The target is the bacterial transcriptional regulator SarZ: MFPSKYKNDSEDSTGLLFMRTYNKWHTIIKNELKKLNITHPQFVVLTSLSYLSEKEKEVTQIMISKISGIDVMTISQILNLLEKNDFIKRKVHCKDTRAKSVFLTLKGRKTVEKSVPIVENIDEKFFGVLNTEENIFKNFLKKL

The starting design is a 63-residue minibinder: HESFFFRFLSLSYQILQKLIKVLEKMLKEAEEQAKKDPENAEENQEFIDFLKERLKPLRKNMV

Folding the sequences together gives this model.
């Protein structure tokens, strides 16, 4: 069995097919979220923050990292971008000056409210072609 | 609550992470194959370069 000619035929390689499928899905999401001036990871962080804010008095970078599955270094980079564009604010706490609480601004809350239905609709349409087999596909992704 | 949370957080970023992992494994395997197959060195290097170029934009999508 010789090396495959993967560069131009993604259907012969599971990995390249996975890449092509991801790119198709991600491009749709990216184009819609761009209208709201956020990236897909920024959407994940904003929604994580929104969820945690309903359950906790104070939300920290570590809490966002744990629930989103994004490492702490990347979370810090994303929060810096979100703060620069006024989607969030951070405040230093009196009890622990090394820890900062993260808050949605009004702009951030409105953006979550608009973006969640958009992403849900895209996912529903994109994966809906799988019909009853969508759960099987999810299980394959989880094994990876 | 959990249904909503799992609906888009569990698939969104994890799909990107898993894809990068798959392609990095493919790249490692392609580099090892190139060492074993000097007769096809140019073709093997073209595939390695192709995988590297595909990984660049995906890594940018992490932020």
């Amino acid at each position: 069995m010789f090396p495959s000619k993967y560069k131009n035929d993604s259907e012969d390689s599971t990995g390249l097919l996975f890449m092509r499928t991801y790119n198709k899905w991600h491009t749709i999401i990216k184009n819609e979220l761009k209208k709201l001036n956020i990236t897909h990871p920024q959407f994940v962080v904003l929604t994580s923050l929104s969820y945690l804010s309903e359950k906790e008095k104070e939300v920290t970078q570590i809490m966002i990292s744990k629930i989103s599955g994004i490492d702490v270094m990347t979370i810090s980079q994303i929060l810096n971008l979100l703060e620069k564009n006024d989607f969030i604010k951070r405040k230093v706490h009196c009890k622990d000056t090394r820890a900062k609480s993260v808050f949605l601004t009004l702009k951030g809350r409105k953006t979550v409210e608009k973006s969640v239905p958009i992403v849900e609709n895209i996912d529903e349409k994109f994966f809906g072609v799988l019909n009853t087999e969508e759960n099987i596909f999810k299980n394959f992704l989880k094994k990876l | 609550h959990e249904s909503f949370f799992f609906r888009f957080l569990s698939l969104s970023y994890q799909i990107l992470q898993k894809l990068i992992k798959v392609l990095e494994k493919m790249l490692k395997e392609a580099e090892e194959q190139a060492k074993k197959d000097p007769e096809n060195a140019e073709e093997n290097q073209e595939f390695i370069d192709f995988l590297k170029e595909r990984l660049k934009p995906l890594r940018k999508n992490m932020v």

The site is mostly helical. The binder's first helix lies against target Phe18, Met19, Tyr22, Trp25 and Leu141, its second helix also meets Met19 and Tyr22, and its tail reaches target Thr39. All structures and effects on binding here are computed from a model's assessment of the interface, not measured. Each candidate is compared with the template, the best design so far.

What does L19Y do, given that binder Leu19 nestles among target Phe18, Met19 and Tyr22? The replacement is predicted to be deleterious. The binder cannot be placed reliably, perhaps because tyrosine is too bulky and polar for this hydrophobic spot.

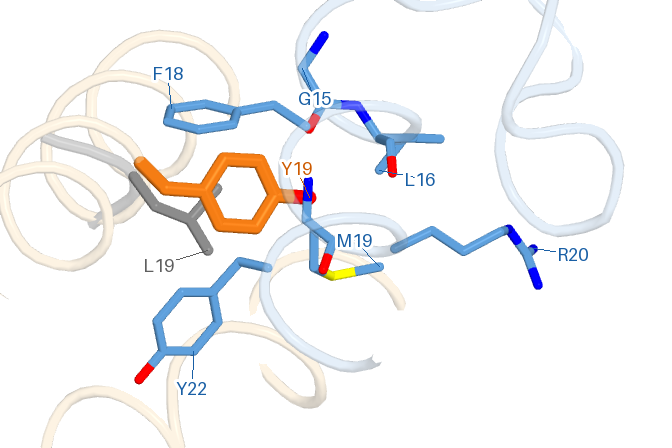
L19Y is overlaid on the template's pose near target Phe18, Met19 and Tyr22, with the old side chain gray, the new one orange and target residues blue. Dashes in these pictures mark polar contacts in a single prediction; only those that persist from model to model count as bonds in the text.

How does L16I/V22Q/N61H fare, when binder Leu16 touches target Tyr22, binder Val22 touches target Phe18, and binder Asn61 hydrogen-bonds to target Tyr22 and rests on His26? This candidate is predicted to bind more weakly. Its pose is uncertain; disturbed contacts around target Tyr22 are plausible, but no single replacement can be blamed.

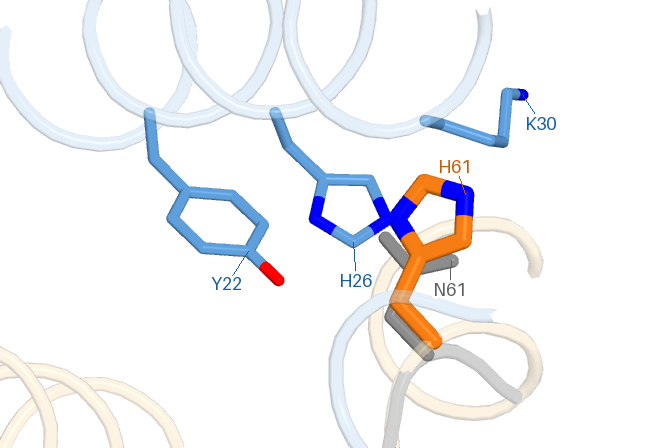
N61H is shown with target Tyr22, His26 and Lys30.

What follows from R7D/Y13W/L19A? Binder Arg7 has no steady partner, Tyr13 lies against target Pro41 and Ile70, and binder Leu19 meets target Phe18, Met19 and Tyr22. The combination is expected to hurt. No dependable pose emerges, possibly because alanine leaves a gap or tryptophan crowds its neighbors.

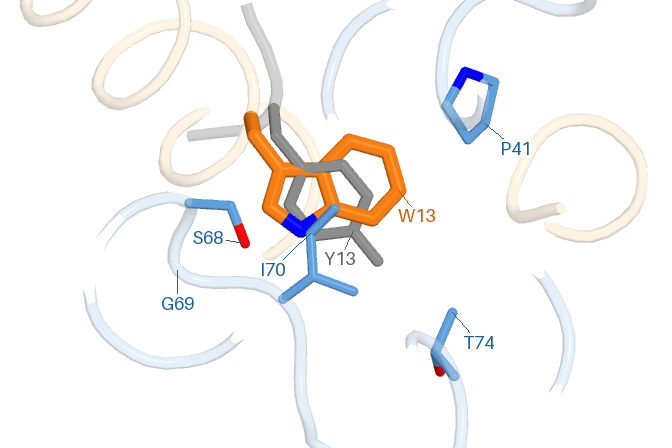
Y13W appears beside target Pro41, Ile70 and Thr74.

What about F8I/L9Y, where binder Phe8 grazes target Asp123 and binder Leu9 rests on target Val44? The modelled interface deteriorates. Both side chains change shape considerably, but without a trustworthy pose the cause stays open.

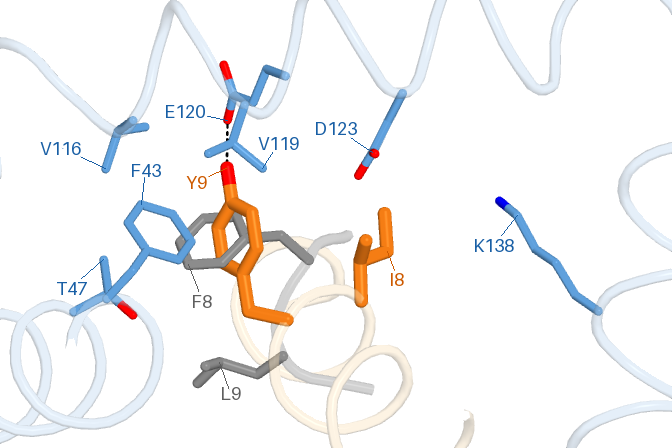
L9Y and F8I are drawn with target Phe43, Thr47, Glu120 and Asp123.

How does the complex respond to S12I/I15D/V63Q? Binder Ser12 touches target Trp25, binder Ile15 sits among target Phe18, Tyr22, Trp25 and Leu141, and the backbone of binder Val63 hydrogen-bonds to target Thr39. These replacements are predicted to destabilize the complex. Placement becomes unreliable, and burying aspartate's charge among hydrophobic groups is the likeliest of the possible causes.

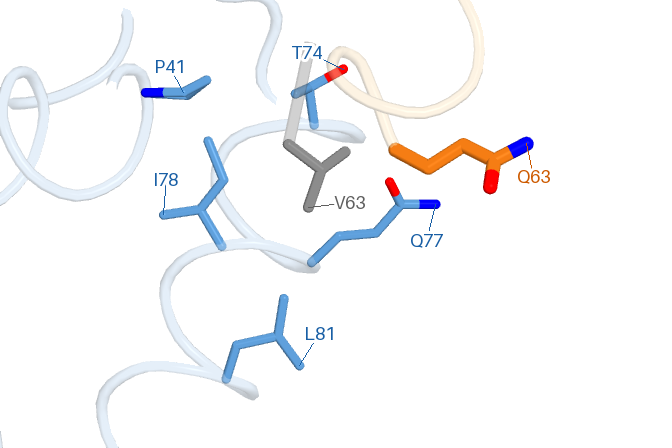
V63Q is overlaid on the template's pose near target Gln77, Ile78 and Leu81.

What happens with F5Y/L23M, when binder Phe5 lacks a consistent contact and Leu23 touches target Met19? Weaker binding is predicted, so the starting design remains the template. No clear pose is available to explain why such conservative changes should cost anything.

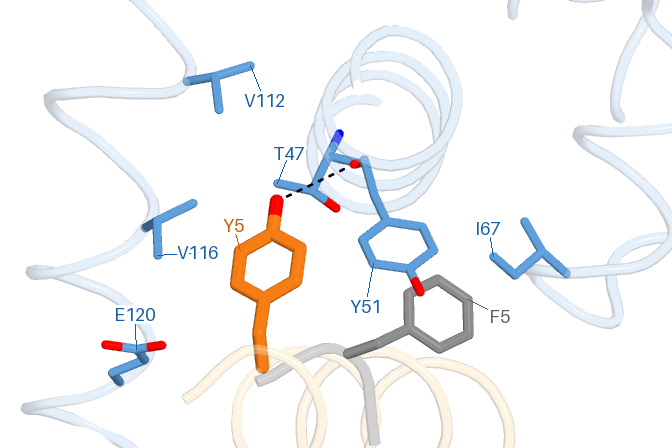
F5Y is shown near target Thr47, Tyr51 and Glu120.

Where does F6R/S10A/Q33K lead, given that binder Phe6 and Ser10 have no steady partners and Gln33 touches target Pro3? The candidate is predicted to bind more tightly and becomes the template. Binder Arg6 meets target Tyr51, binder Ala10 meets target Ser68, and binder Lys33 holds no regular contact. The backbone of binder Val63 also gains a hydrogen bond to target Gln42. Arginine pairs well with aromatic rings and alanine favors helices, so either could contribute.

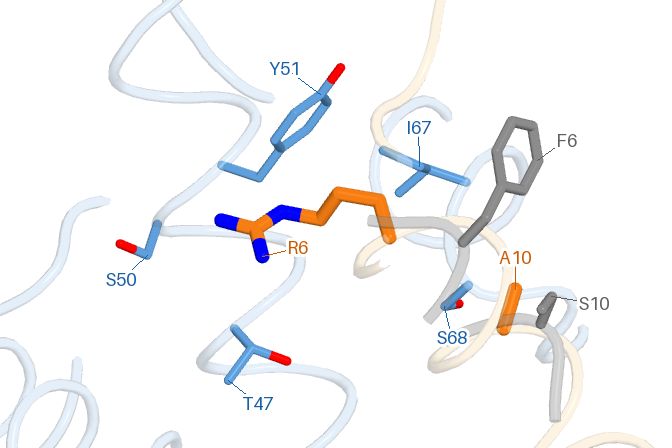
F6R and S10A appear with target Tyr51, Ile67 and Ser68.

What comes of S3I/K21F/V22I? Binder Ser3 and Val22 now only brush target Tyr51 and Gly15, respectively, and binder Lys21 has no lasting contact. The set is predicted to be deleterious. Binder Ile22 reaches target Phe18, but binder Ile3 and Phe21 find no steady partner, so they may simply expose hydrophobic surface.

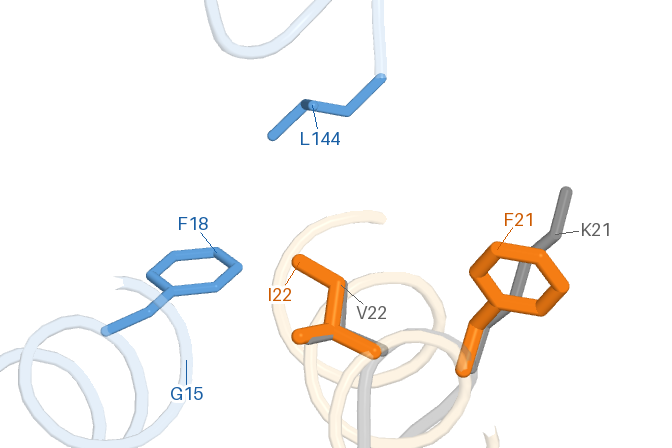
V22I and K21F are drawn with target Gly15, Phe18 and Leu144.

What does V22M do alone, replacing the valine that skims target Gly15? It is expected to hurt. The methionine touches target Gly15 and Phe18, but binder Ile15 loses target Trp25 and binder Asn61 loses its hydrogen bond to target Tyr22. Extra bulk here may shift the binder at the expense of other contacts.

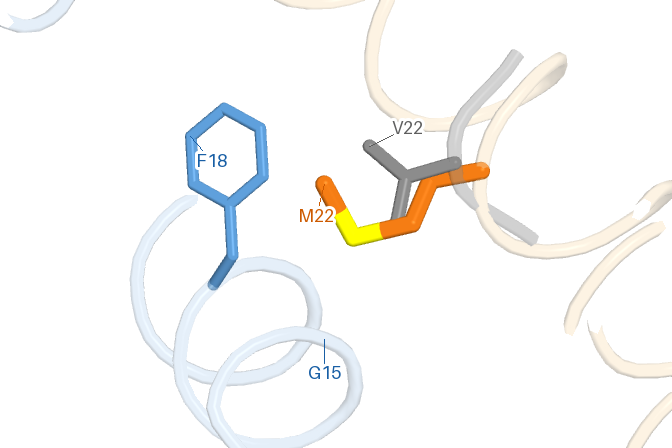
V22M is shown beside target Gly15 and Phe18.

How does L19I affect the leucine's seat among target Phe18, Met19 and Tyr22? It is predicted to destabilize the complex severely, and no reliable pose remains. The two side chains are the same size, so shape probably matters: isoleucine branches closer to the backbone. The earlier tyrosine result also suggests a close fit.

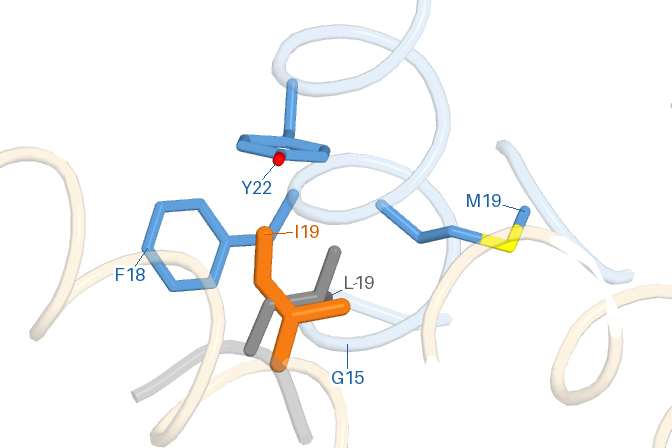
L19I appears among target Phe18, Met19 and Tyr22.

What is the effect of R6L, where binder Arg6 lies against target Tyr51? The modelled interface deteriorates. Leucine makes no steady contact, which suggests that arginine's reach or charge is useful near this ring.

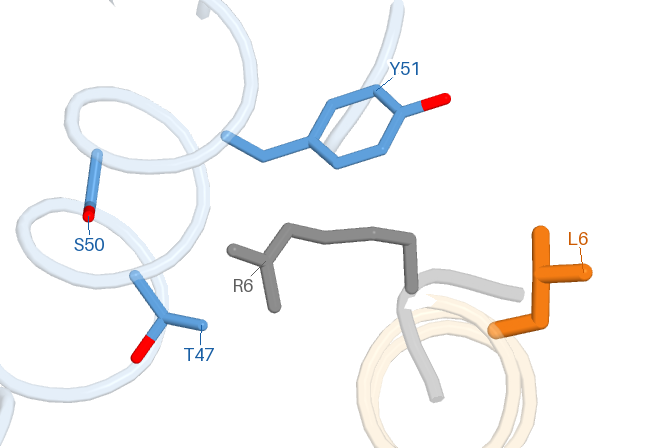
R6L is drawn with target Thr47, Ser50 and Tyr51.

What does I15M change, with binder Ile15 surrounded by target Phe18, Tyr22, Trp25 and Leu141? The replacement is predicted to be beneficial and is carried forward. Methionine keeps target Tyr22 and Leu141, gives up Phe18 and Trp25, and reaches Phe127. Its longer, flexible chain probably fits this hydrophobic pocket better.

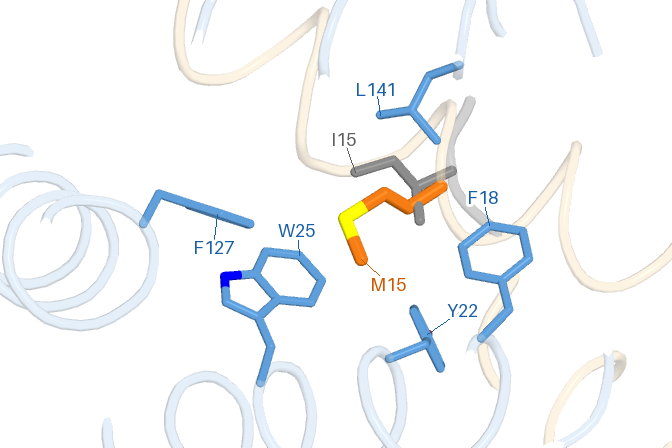
I15M is shown with target Phe18, Tyr22, Trp25, Phe127 and Leu141.

How does S12G/Y13W/L19A fare? The serine touches target Trp25, the tyrosine target Pro41 and Ile70, and the leucine target Phe18, Met19 and Tyr22. This candidate is predicted to bind far more weakly, and its placement is uncertain. Losing binder Leu19 is a reasonable suspect given the single replacements there, though the other changes may contribute.

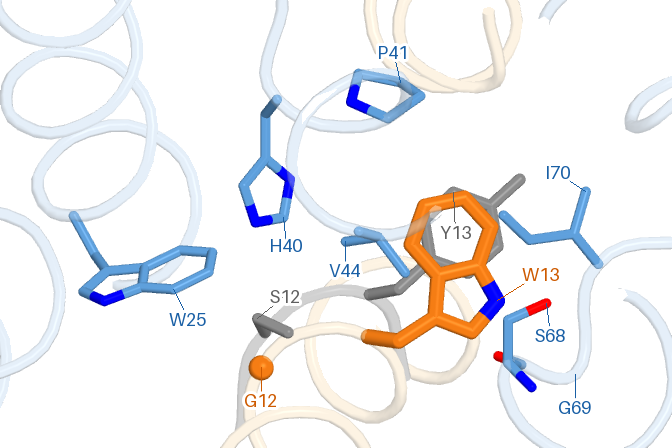
Y13W and S12G appear near target Trp25, His40, Pro41 and Ile70.

And S12G/E46Q, where binder Ser12 touches target Trp25 and binder Glu46 has no regular partner? The pair is predicted to stabilize the complex and joins the template. Binder Gly12 lightly brushes target Tyr22, Trp25 and His40, while binder Gln46 remains unengaged. Binder Met15 gains target Phe137, and binder Lys21 rests on target Leu144 and hydrogen-bonds to its backbone, although binder Met26 loses target Leu16. Glycine may let the helix settle closer, but its effect is not isolated.

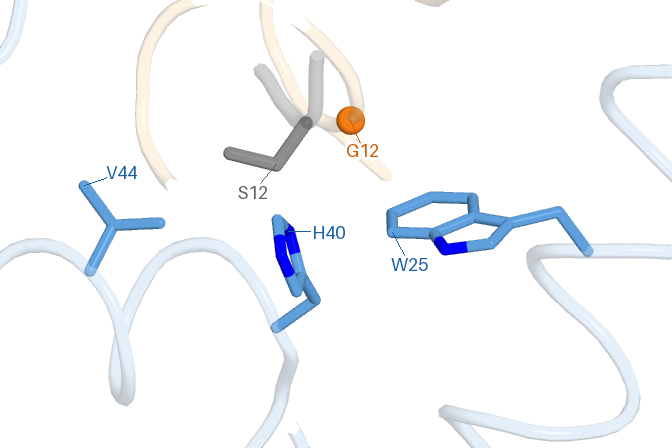
S12G is drawn with target Trp25, His40 and Val44.

What results from L9A/K18I/L58F? Binder Leu9 touches target Val44, binder Lys18 lies along target Phe18, Leu141 and Leu144, and binder Leu58 meets target Tyr22. The modelled interface deteriorates sharply. Alanine scarcely reaches target Val44, isoleucine keeps the lysine's partners, and phenylalanine adds target Met19. Binder Met15 and Lys21 lose their packing against target Phe137 and Leu144, respectively. Removing bulk in one place and adding it in another may tilt the binder.

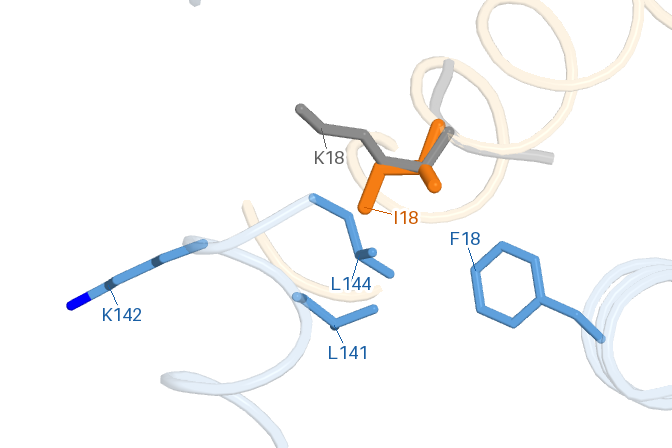
K18I is shown beside target Phe18, Leu141 and Leu144.

What does F4I/F8Y do at two binder positions with no steady contacts in the template? It is predicted to be neutral and is not kept. Isoleucine touches target Glu124, and tyrosine touches target Asp123, Glu124 and Phe127. Uncharged side chains may gain little from this largely acidic surface.

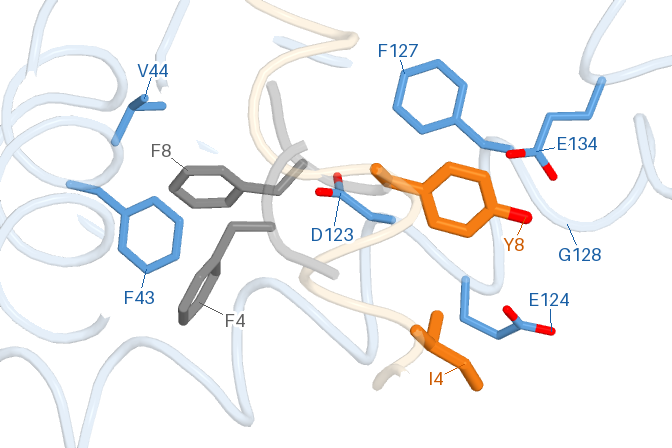
F8Y and F4I appear with target Asp123, Glu124 and Phe127.

How about F8R/N44Y, when neither binder Phe8 nor Asn44 has a consistent partner? The pair is expected to help and is adopted. Binder Arg8 lies against target Asp123, Glu124, Phe127 and Glu134, forming salt bridges with both glutamates, while binder Tyr44 meets target Phe2. Charge complementarity is a likely explanation, though the new aromatic contact may share the credit.

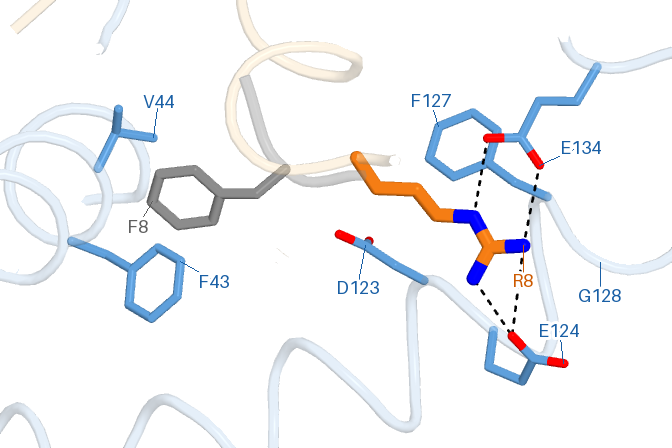
F8R is drawn with target Asp123, Glu124, Phe127 and Glu134.

This candidate is the best overall, carries F6R/F8R/S10A/S12G/I15M/Q33K/N44Y/E46Q, and is predicted to bind far more tightly than the start: HESFFRRRLALGYQMLQKLIKVLEKMLKEAEEKAKKDPENAEEYQQFIDFLKERLKPLRKNMV

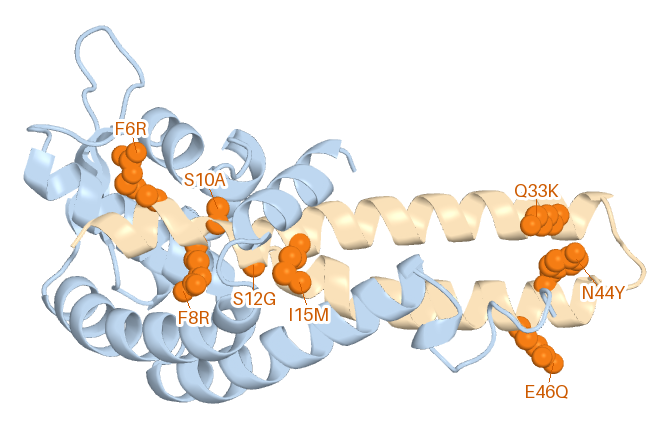
The final complex shows the target in pale blue and the binder in pale orange, with side chains that differ from the start as orange spheres.

Against SarZ, the predictions favor a closely fitted hydrophobic center. The clearest preferences are leucine at binder position 19, against target Phe18, Met19 and Tyr22, and methionine at 15, reaching target Phe127, Phe137 and Leu141. Binder Leu16, Leu58 and Asn61 surround target Tyr22, while binder Leu9, Tyr13, Lys18, Lys21 and the backbone of Val63 extend the interface, although none of these is tested alone.

Around that center, the favored design has arginine at binder position 8, facing target Glu124 and Glu134, small residues at 10 and 12, and tyrosine at 44, each supported only in combination. Arginine is also preferred to leucine at 6, even though binder Phe5 is the residue against target Tyr51 in the final model. The predictions argue against reshaping binder Leu19 or enlarging Val22 and, less directly, against negative charge at 15 or added hydrophobic side chains that find no partner.